The surface covered here lies along the helices of a focal adhesion kinase targeting (FAT) domain. Leucines, isoleucines, methionines and alanines make much of it oily, with charged and polar side chains around them. Against it sits a 73-residue minibinder with four helices. All the structures and binding outcomes that follow are computed predictions, not measurements.

Target sequence: FHPWIHPRPIPDPSPPPQNIGLSLRKLLGSVDHVLPDLPPSSRTEIEGTQKLLNKDLANLIGKMRLAQQNSGTSLGAEFRRQMLTASHALAVDAKNLLDAVDQAKLQ

Starting binder: SAAELEAIILGYIIVMERNGLIDPEEAREAIRGVKEIFADRDTDPGPYLEEFAADNPDVTSEELMAALSEVAD

Modelled complex:
Amino acid sequence: FHPWIHPRPIPDPSPPPQNIGLSLRKLLGSVDHVLPDLPPSSRTEIEGTQKLLNKDLANLIGKMRLAQQNSGTSLGAEFRRQMLTASHALAVDAKNLLDAVDQAKLQ
Amino acid sequence: SAAELEAIILGYIIVMERNGLIDPEEAREAIRGVKEIFADRDTDPGPYLEEFAADNPDVTSEELMAALSEVAD
């Protein structure tokens, strides 16, 4: 048992760290490593897409928190819908980041 | 890689379903949407989804939110 392992060393109201984030951070770090080798216009596009992806992650986390906090209320269905929409936006923007990097490497 | 990224995204959908934040039909629709987004990369997310579920029975939605928060910086 290992990459998702550091679940919660203490009973703390703050969320514990997770290895899913480590995998995503590794992917984003690999993008940072290739940026200096790309054309300037591609670097600008990829940096913009990275910022958008970070915004999507923050939005998803916010919607997940609202859905969890409101799971027993009539608002829960709306927050679940918003969470799923945010998940879709994240996936699109993450895929667009990979596509932009791959295209820049072919130039 | 595209397959690795797709697996990460599918992983958090599974965690949300497992914790009751979404029902199974919502999860299937979300998974289908992610698979469609990656369709041009010819990835196969099914084995990653099954492997993720088998390998991570203890992951909670709170743990997922914390991990995503660290990445969002």

Each design changes the best binder so far, called the working design, which at first is the starting binder. Residues belong to the binder unless marked as the target's.

Do I37F, E62D and L64I make a better, worse or equivalent binder? I37, on helix 2, rests against target H88, A91, V92 and K95. On helix 4, E62 grazes target Q68, and L64 meets target I20 and M64.

Result: A far worse binder, by prediction. No reliable placement on the target emerges. A rigid phenylalanine ring may crowd the space that isoleucine fills, but this design cannot separate the three changes.

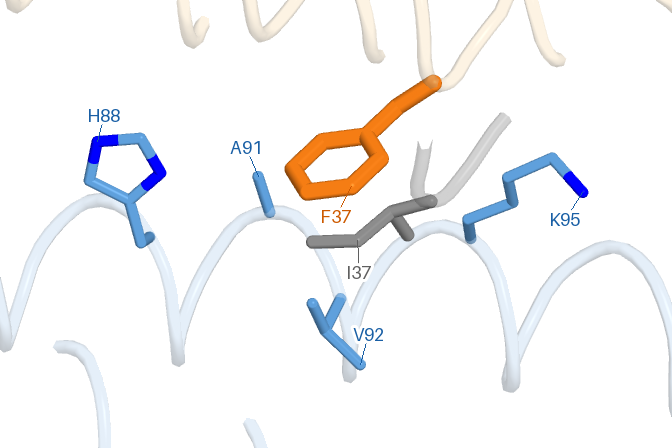
I37F beside target H88, A91, V92 and K95, with the old side chain in gray, the new one in orange and target residues in blue. Throughout, dashed lines are the polar contacts of just the one model drawn; a bond that most other predictions lack is treated as absent in the text.

Is it true that A2S would impair recognition of the target? A2, early in helix 1, lightly brushes target L98.

Result: True, predicted recognition is impaired. The binder's position becomes uncertain. Serine is more polar than alanine and less inclined to form a helix, which may matter, since so faint a contact hardly explains the loss.

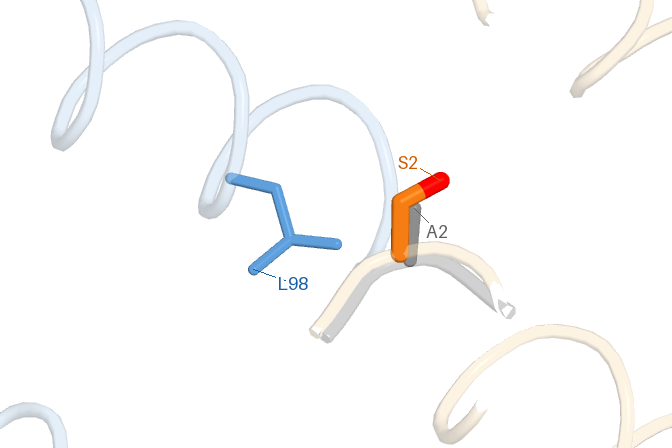
A2S beside target L98.

True or false: would L5W, I22L and R41N together favor binding? L5, on helix 1, nestles against target L27, A94 and L98, and loop residue I22 touches target L84. R41, on helix 2, forms salt bridges with target D99 and D102, close to the like charge of target K95.

Result: False; they are predicted to disfavor it. No dependable complex is modelled. Tryptophan may be too bulky, and neutral asparagine cannot keep the salt bridges, though neither effect is isolated.

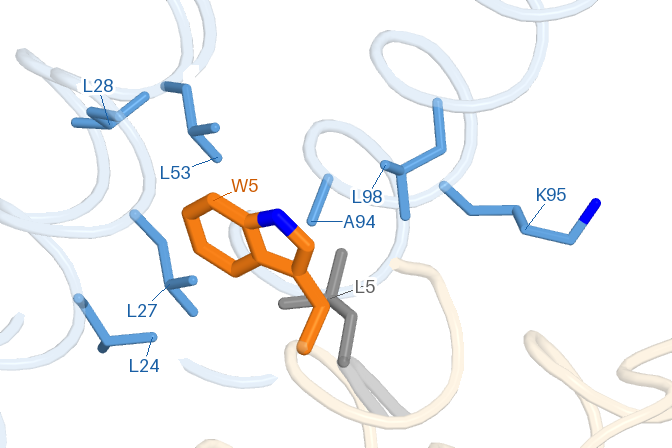
L5W among target residues including L27, A94 and L98.

Does a design with L21A, R41I and E62D at least match the working design? Loop residue L21 lies against target Q68 and M83, with a backbone hydrogen bond to target R80. R41 pairs with target D99 and D102, while E62 skims target Q68.

Result: No, it is predicted to fall far short. There is no trustworthy arrangement to inspect. Trimming an oily contact while removing a charge that faces two aspartates could plausibly cost the binder its hold in two places.

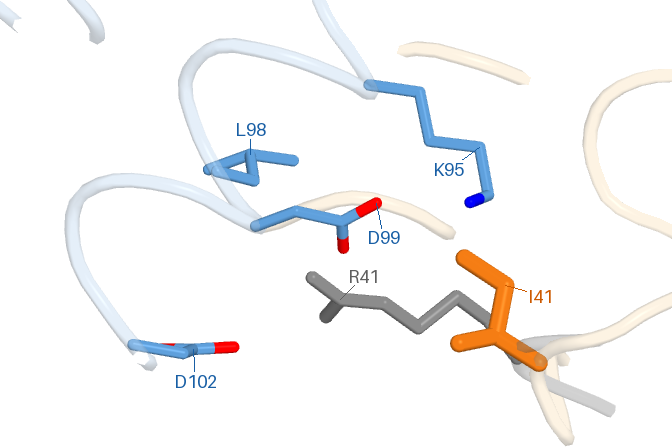
R41I beside target K95, L98, D99 and D102.

Would E63D be a gain or a loss for binding? E63, on helix 4, only just reaches target P17.

Result: A predicted loss. D63 has no consistent partner, and the binder shifts, bringing Y12 against target M64 and easing D40 away from target D99. These contacts do not explain the loss; aspartate's poorer fit to helices is one possibility.

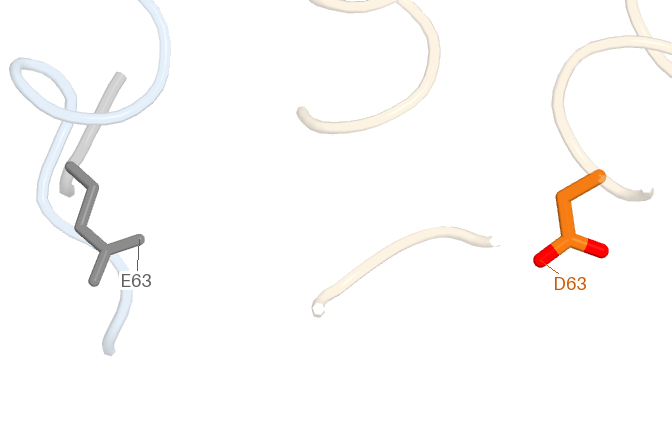
E63D, with the old binder laid onto the new pose and no target residue close enough to draw.

Do V34L, F38D and V71S strengthen or weaken the complex? On helix 2, V34 grazes target A91 and F38 leans on target K95. V71, on helix 4, sits against target G21, L24 and L57.

Result: They greatly weaken the predicted complex. The binder finds no convincing position. Making two oily contact residues small and polar probably sacrifices packing, although no single change can be blamed.

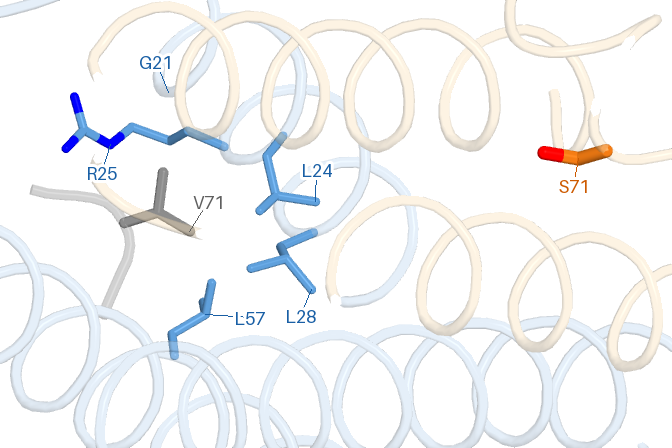
V71S, laid onto the earlier design's pose, beside target G21, L24, R25, L28 and L57.

Is E62D on its own better, worse or equivalent? The glutamate it replaces makes only glancing contact with target Q68.

Result: A better predicted binder, and the new working design. D62 forms a hydrogen bond with target Q68, presumably because the shorter side chain places the same acidic group more suitably. This suggests that the earlier designs containing E62D suffer from their other changes.

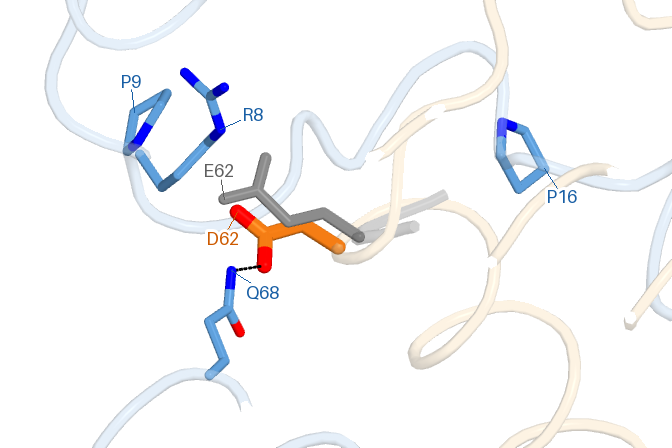
E62D with target R8, P9, P16 and Q68.

Is it true that I37V would impair recognition? The change removes one carbon from the side chain touching target H88, A91, V92 and K95.

Result: Not true; predicted recognition stays about steady, and the working design keeps I37. Valine reaches the same partners, V34 settles against target A91, and Y12 trades target L90 for target L24. A slightly smaller branched side chain seems sufficient here.

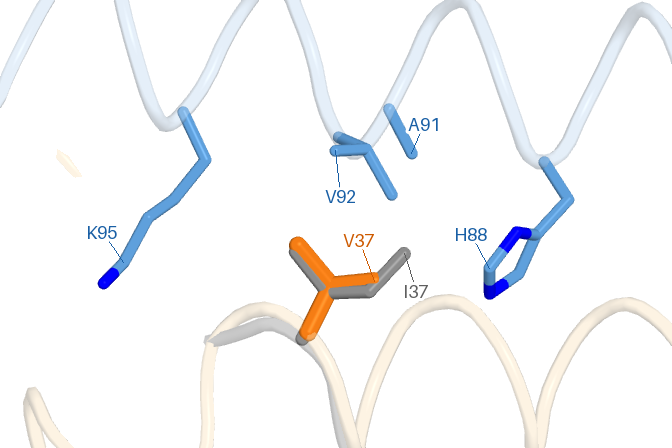
I37V beside target H88, A91, V92 and K95.

True or false: would I37A favor binding? This leaves just a methyl group where isoleucine meets target H88, A91, V92 and K95.

Result: False; it is predicted to disfavor binding strongly. The complex can no longer be modelled with confidence. Given valine's result, alanine probably falls below the size needed to fill this patch.

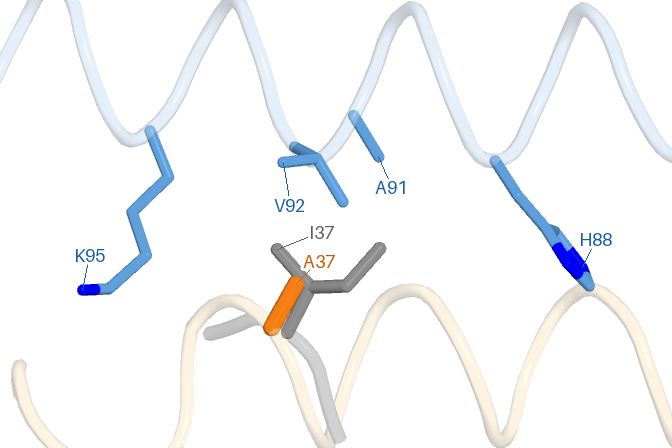
I37A beside target H88, A91, V92 and K95.

Does a design with Y12I, G33R and D73N clear the bar set by the working design? Y12, on helix 1, touches target I20 and L90 and hydrogen-bonds to the backbone of target I20. Neither G33, on helix 2, nor the terminal D73 has a regular target partner.

Result: Yes, it is predicted to surpass it, and all three changes carry forward. I12 lightly touches target I20, L60 and L90, R33 lies against target H88, and N73 stays free. F52 also picks up target S23. Replacing glycine may steady helix 2 while adding a contact, but the credit belongs to the group.

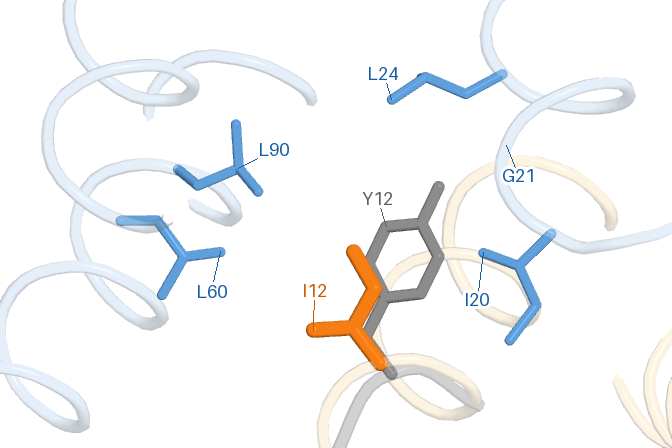
Y12I among target I20, G21, L24, L60 and L90.

Would S1M be a gain or a loss? The binder's first residue just brushes target L27 and L98.

Result: A predicted gain, and it joins the working design. M1 packs against both leucines, which likely suit its long, oily side chain better than a small polar one. That apparently outweighs contacts lost between L5 and target L98, M16 and target M64, and V71 and target G21.

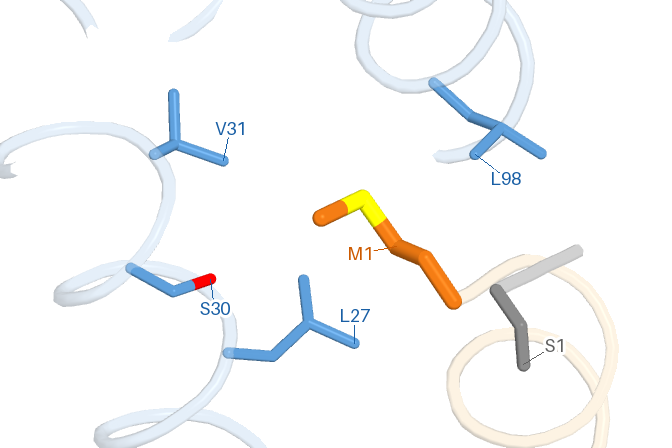
S1M beside target L27, S30, V31 and L98.

Does D55I strengthen or weaken the complex? D55, on helix 3, rests against Q18 in a target loop.

Result: Neither, in the prediction, so D55 stays. Isoleucine touches the same glutamine, suggesting that this contact does not depend on a negative charge.

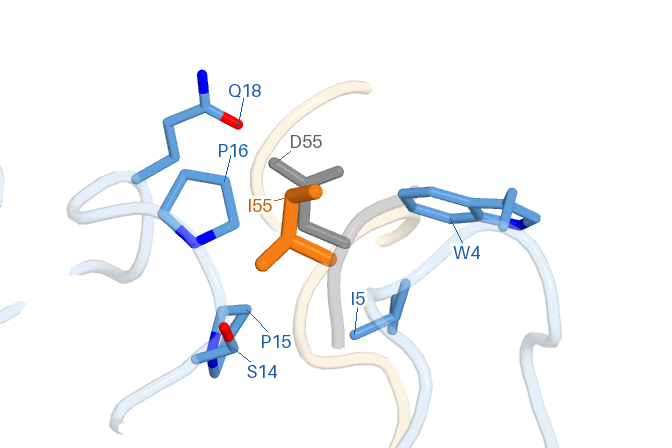
D55I near target residues including P15, P16 and Q18.

Do I37A, R41Y and M65E give a better, worse or equivalent binder? I37 now contacts target A91, V92 and K95. R41 touches target L98 and pairs with target D99 and D102. M65, on helix 4, lies across target I61, M64 and R65.

Result: A far worse predicted binder. A37 scarcely reaches target K95. Y41 lies against target K95 and L98 and hydrogen-bonds to both aspartates, while E65 gains a salt bridge to target R65 but loses target M64. I37A is a likely contributor, given its large cost alone.

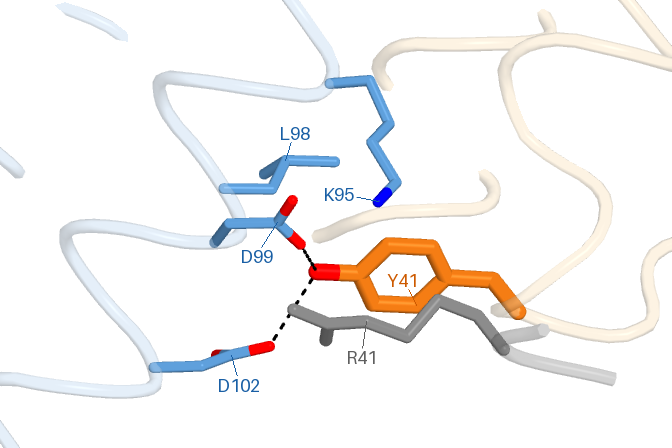
R41Y beside target K95, L98, D99 and D102.

Is it true that M65E alone would impair recognition? It puts a negative charge where methionine touches target I61, M64 and R65.

Result: True, recognition is expected to suffer. E65 forms a salt bridge with target R65 but lets go of target I61 and M64. The charge pair probably fails to repay the lost hydrophobic packing.

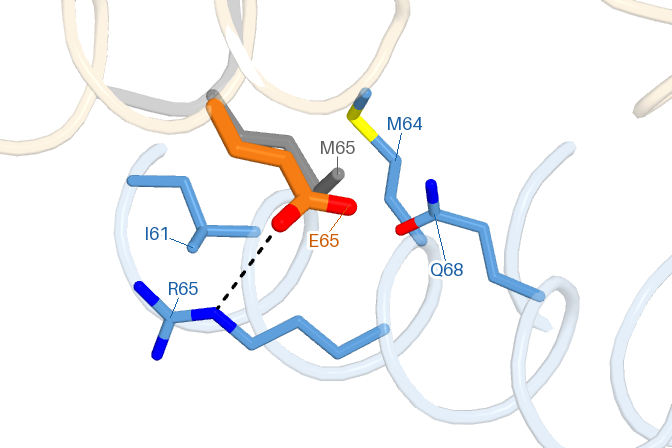
M65E beside target I61, M64, R65 and Q68.

True or false: would R41Y, V59A and E63D favor binding? R41 holds its salt bridges to target D99 and D102, while loop residue V59 and E63 currently have no stable target contact.

Result: False; the prediction is weaker binding. Y41 touches target K95 and L98 and makes hydrogen bonds to target D99, D102 and nearby backbone. A59 and D63 both reach target P17. These contacts may not replace the salt bridges, but E63D, unfavorable alone earlier, could also be responsible.

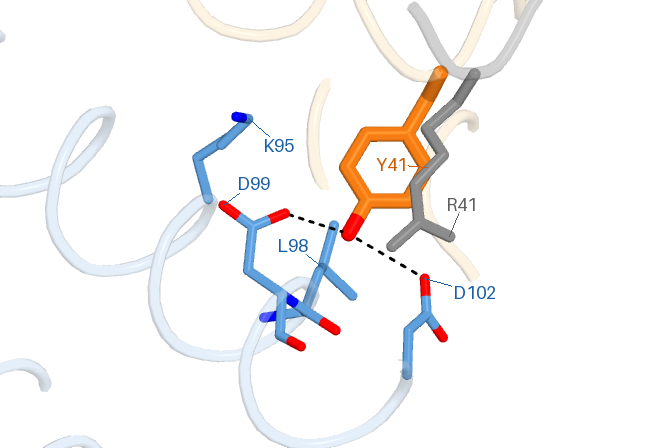
R41Y with target K95, L98, D99 and D102.

Is a design with R41Y, V59A and M65E at least as good as the working design? R41 pairs with the target's two aspartates, V59 has no consistent partner, and M65 covers target I61, M64 and R65.

Result: No, it is predicted to fall short. Y41 again swaps salt bridges for hydrogen bonds, and A59 meets target P17. E65 pairs with target R65 while keeping target I61 and M64, so lost contacts at that position cannot be the explanation here. A charge beside those oily residues may itself be costly, as may losing R41.

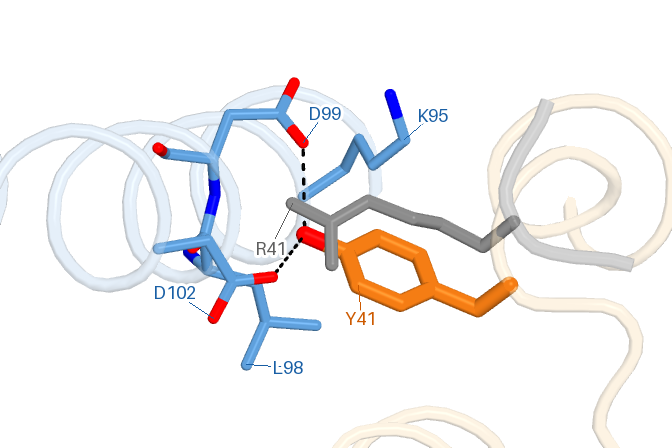
R41Y next to target K95, L98, D99 and D102.

Would V71Y be a gain or a loss? V71 now fits against target L24, R25 and L57.

Result: A computed loss. Tyrosine keeps target L24 and R25, reaches target L28 and hydrogen-bonds to the backbone of target R25, but gives up target L57. Compact valine may simply fit this spot more snugly than a long aromatic side chain.

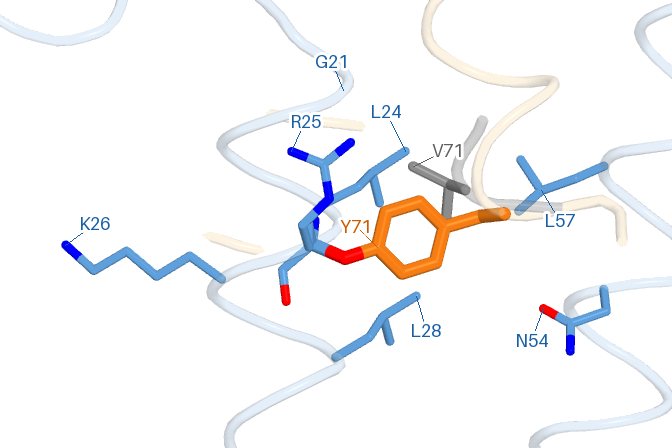
V71Y among target residues including L24, R25, L28 and L57.

Does D55Y strengthen or weaken the complex? The aspartate being replaced lies against target Q18.

Result: Neither; predicted binding is about the same, and the change is not kept. Y55 rests on target P15 instead, while N56 touches target Q18 and hydrogen-bonds to the backbone of target N19. Together with D55I, this suggests a tolerant position.

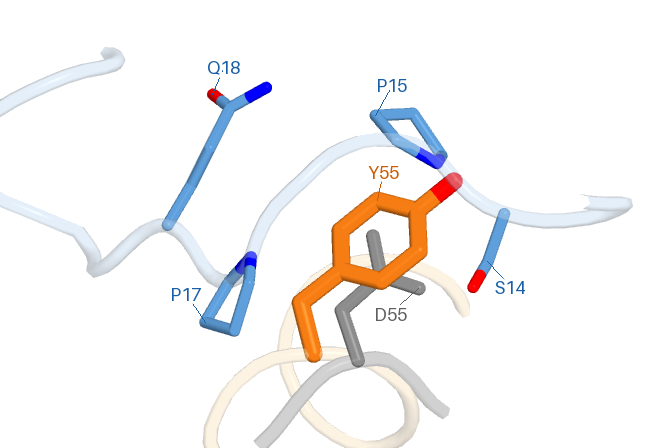
D55Y near target S14, P15, P17 and Q18.

The best design overall carries S1M, Y12I, G33R, E62D and D73N. It is predicted to bind far better than the starting binder, and its interface is modelled with confidence.

Final binder: MAAELEAIILGIIIVMERNGLIDPEEAREAIRRVKEIFADRDTDPGPYLEEFAADNPDVTSDELMAALSEVAN

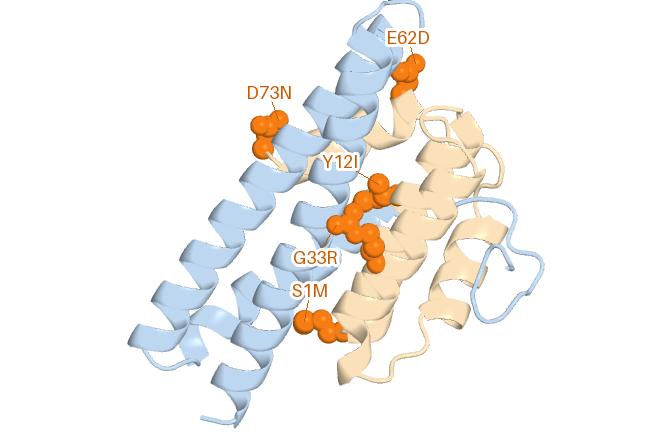
The whole final complex, with the target in pale blue, the binder in pale orange and side chains that differ from the start as orange spheres.

For this target, the predictions favor oily side chains sized to the helical surface they cover. The clearest case is position 37, facing target A91, V92 and K95, where isoleucine or valine serves and alanine is very costly. Methionine is favored at position 1, against target L27 and L98, and at position 65, across target I61, M64 and R65. Valine is preferred to tyrosine at position 71. L5, L21, F38 and L64 add further packing, though they are only changed in groups, so their individual importance is uncertain.

Among the polar contacts, the predictions favor aspartate at position 62 for its hydrogen bond to target Q68. Arginine at position 41, facing target D99 and D102, looks worth keeping: every design replacing it fares worse, although always with other changes present. I12, R33 and N73 are favored as a set, and position 55 accepts acidic, branched or aromatic side chains.

The predictions argue against serine at position 2 and aspartate at position 63, even though both sites scarcely touch the target at the start. They also argue against giving up a well-fitted hydrophobic side chain, as at positions 65 and 71, just to add a salt bridge or hydrogen bond.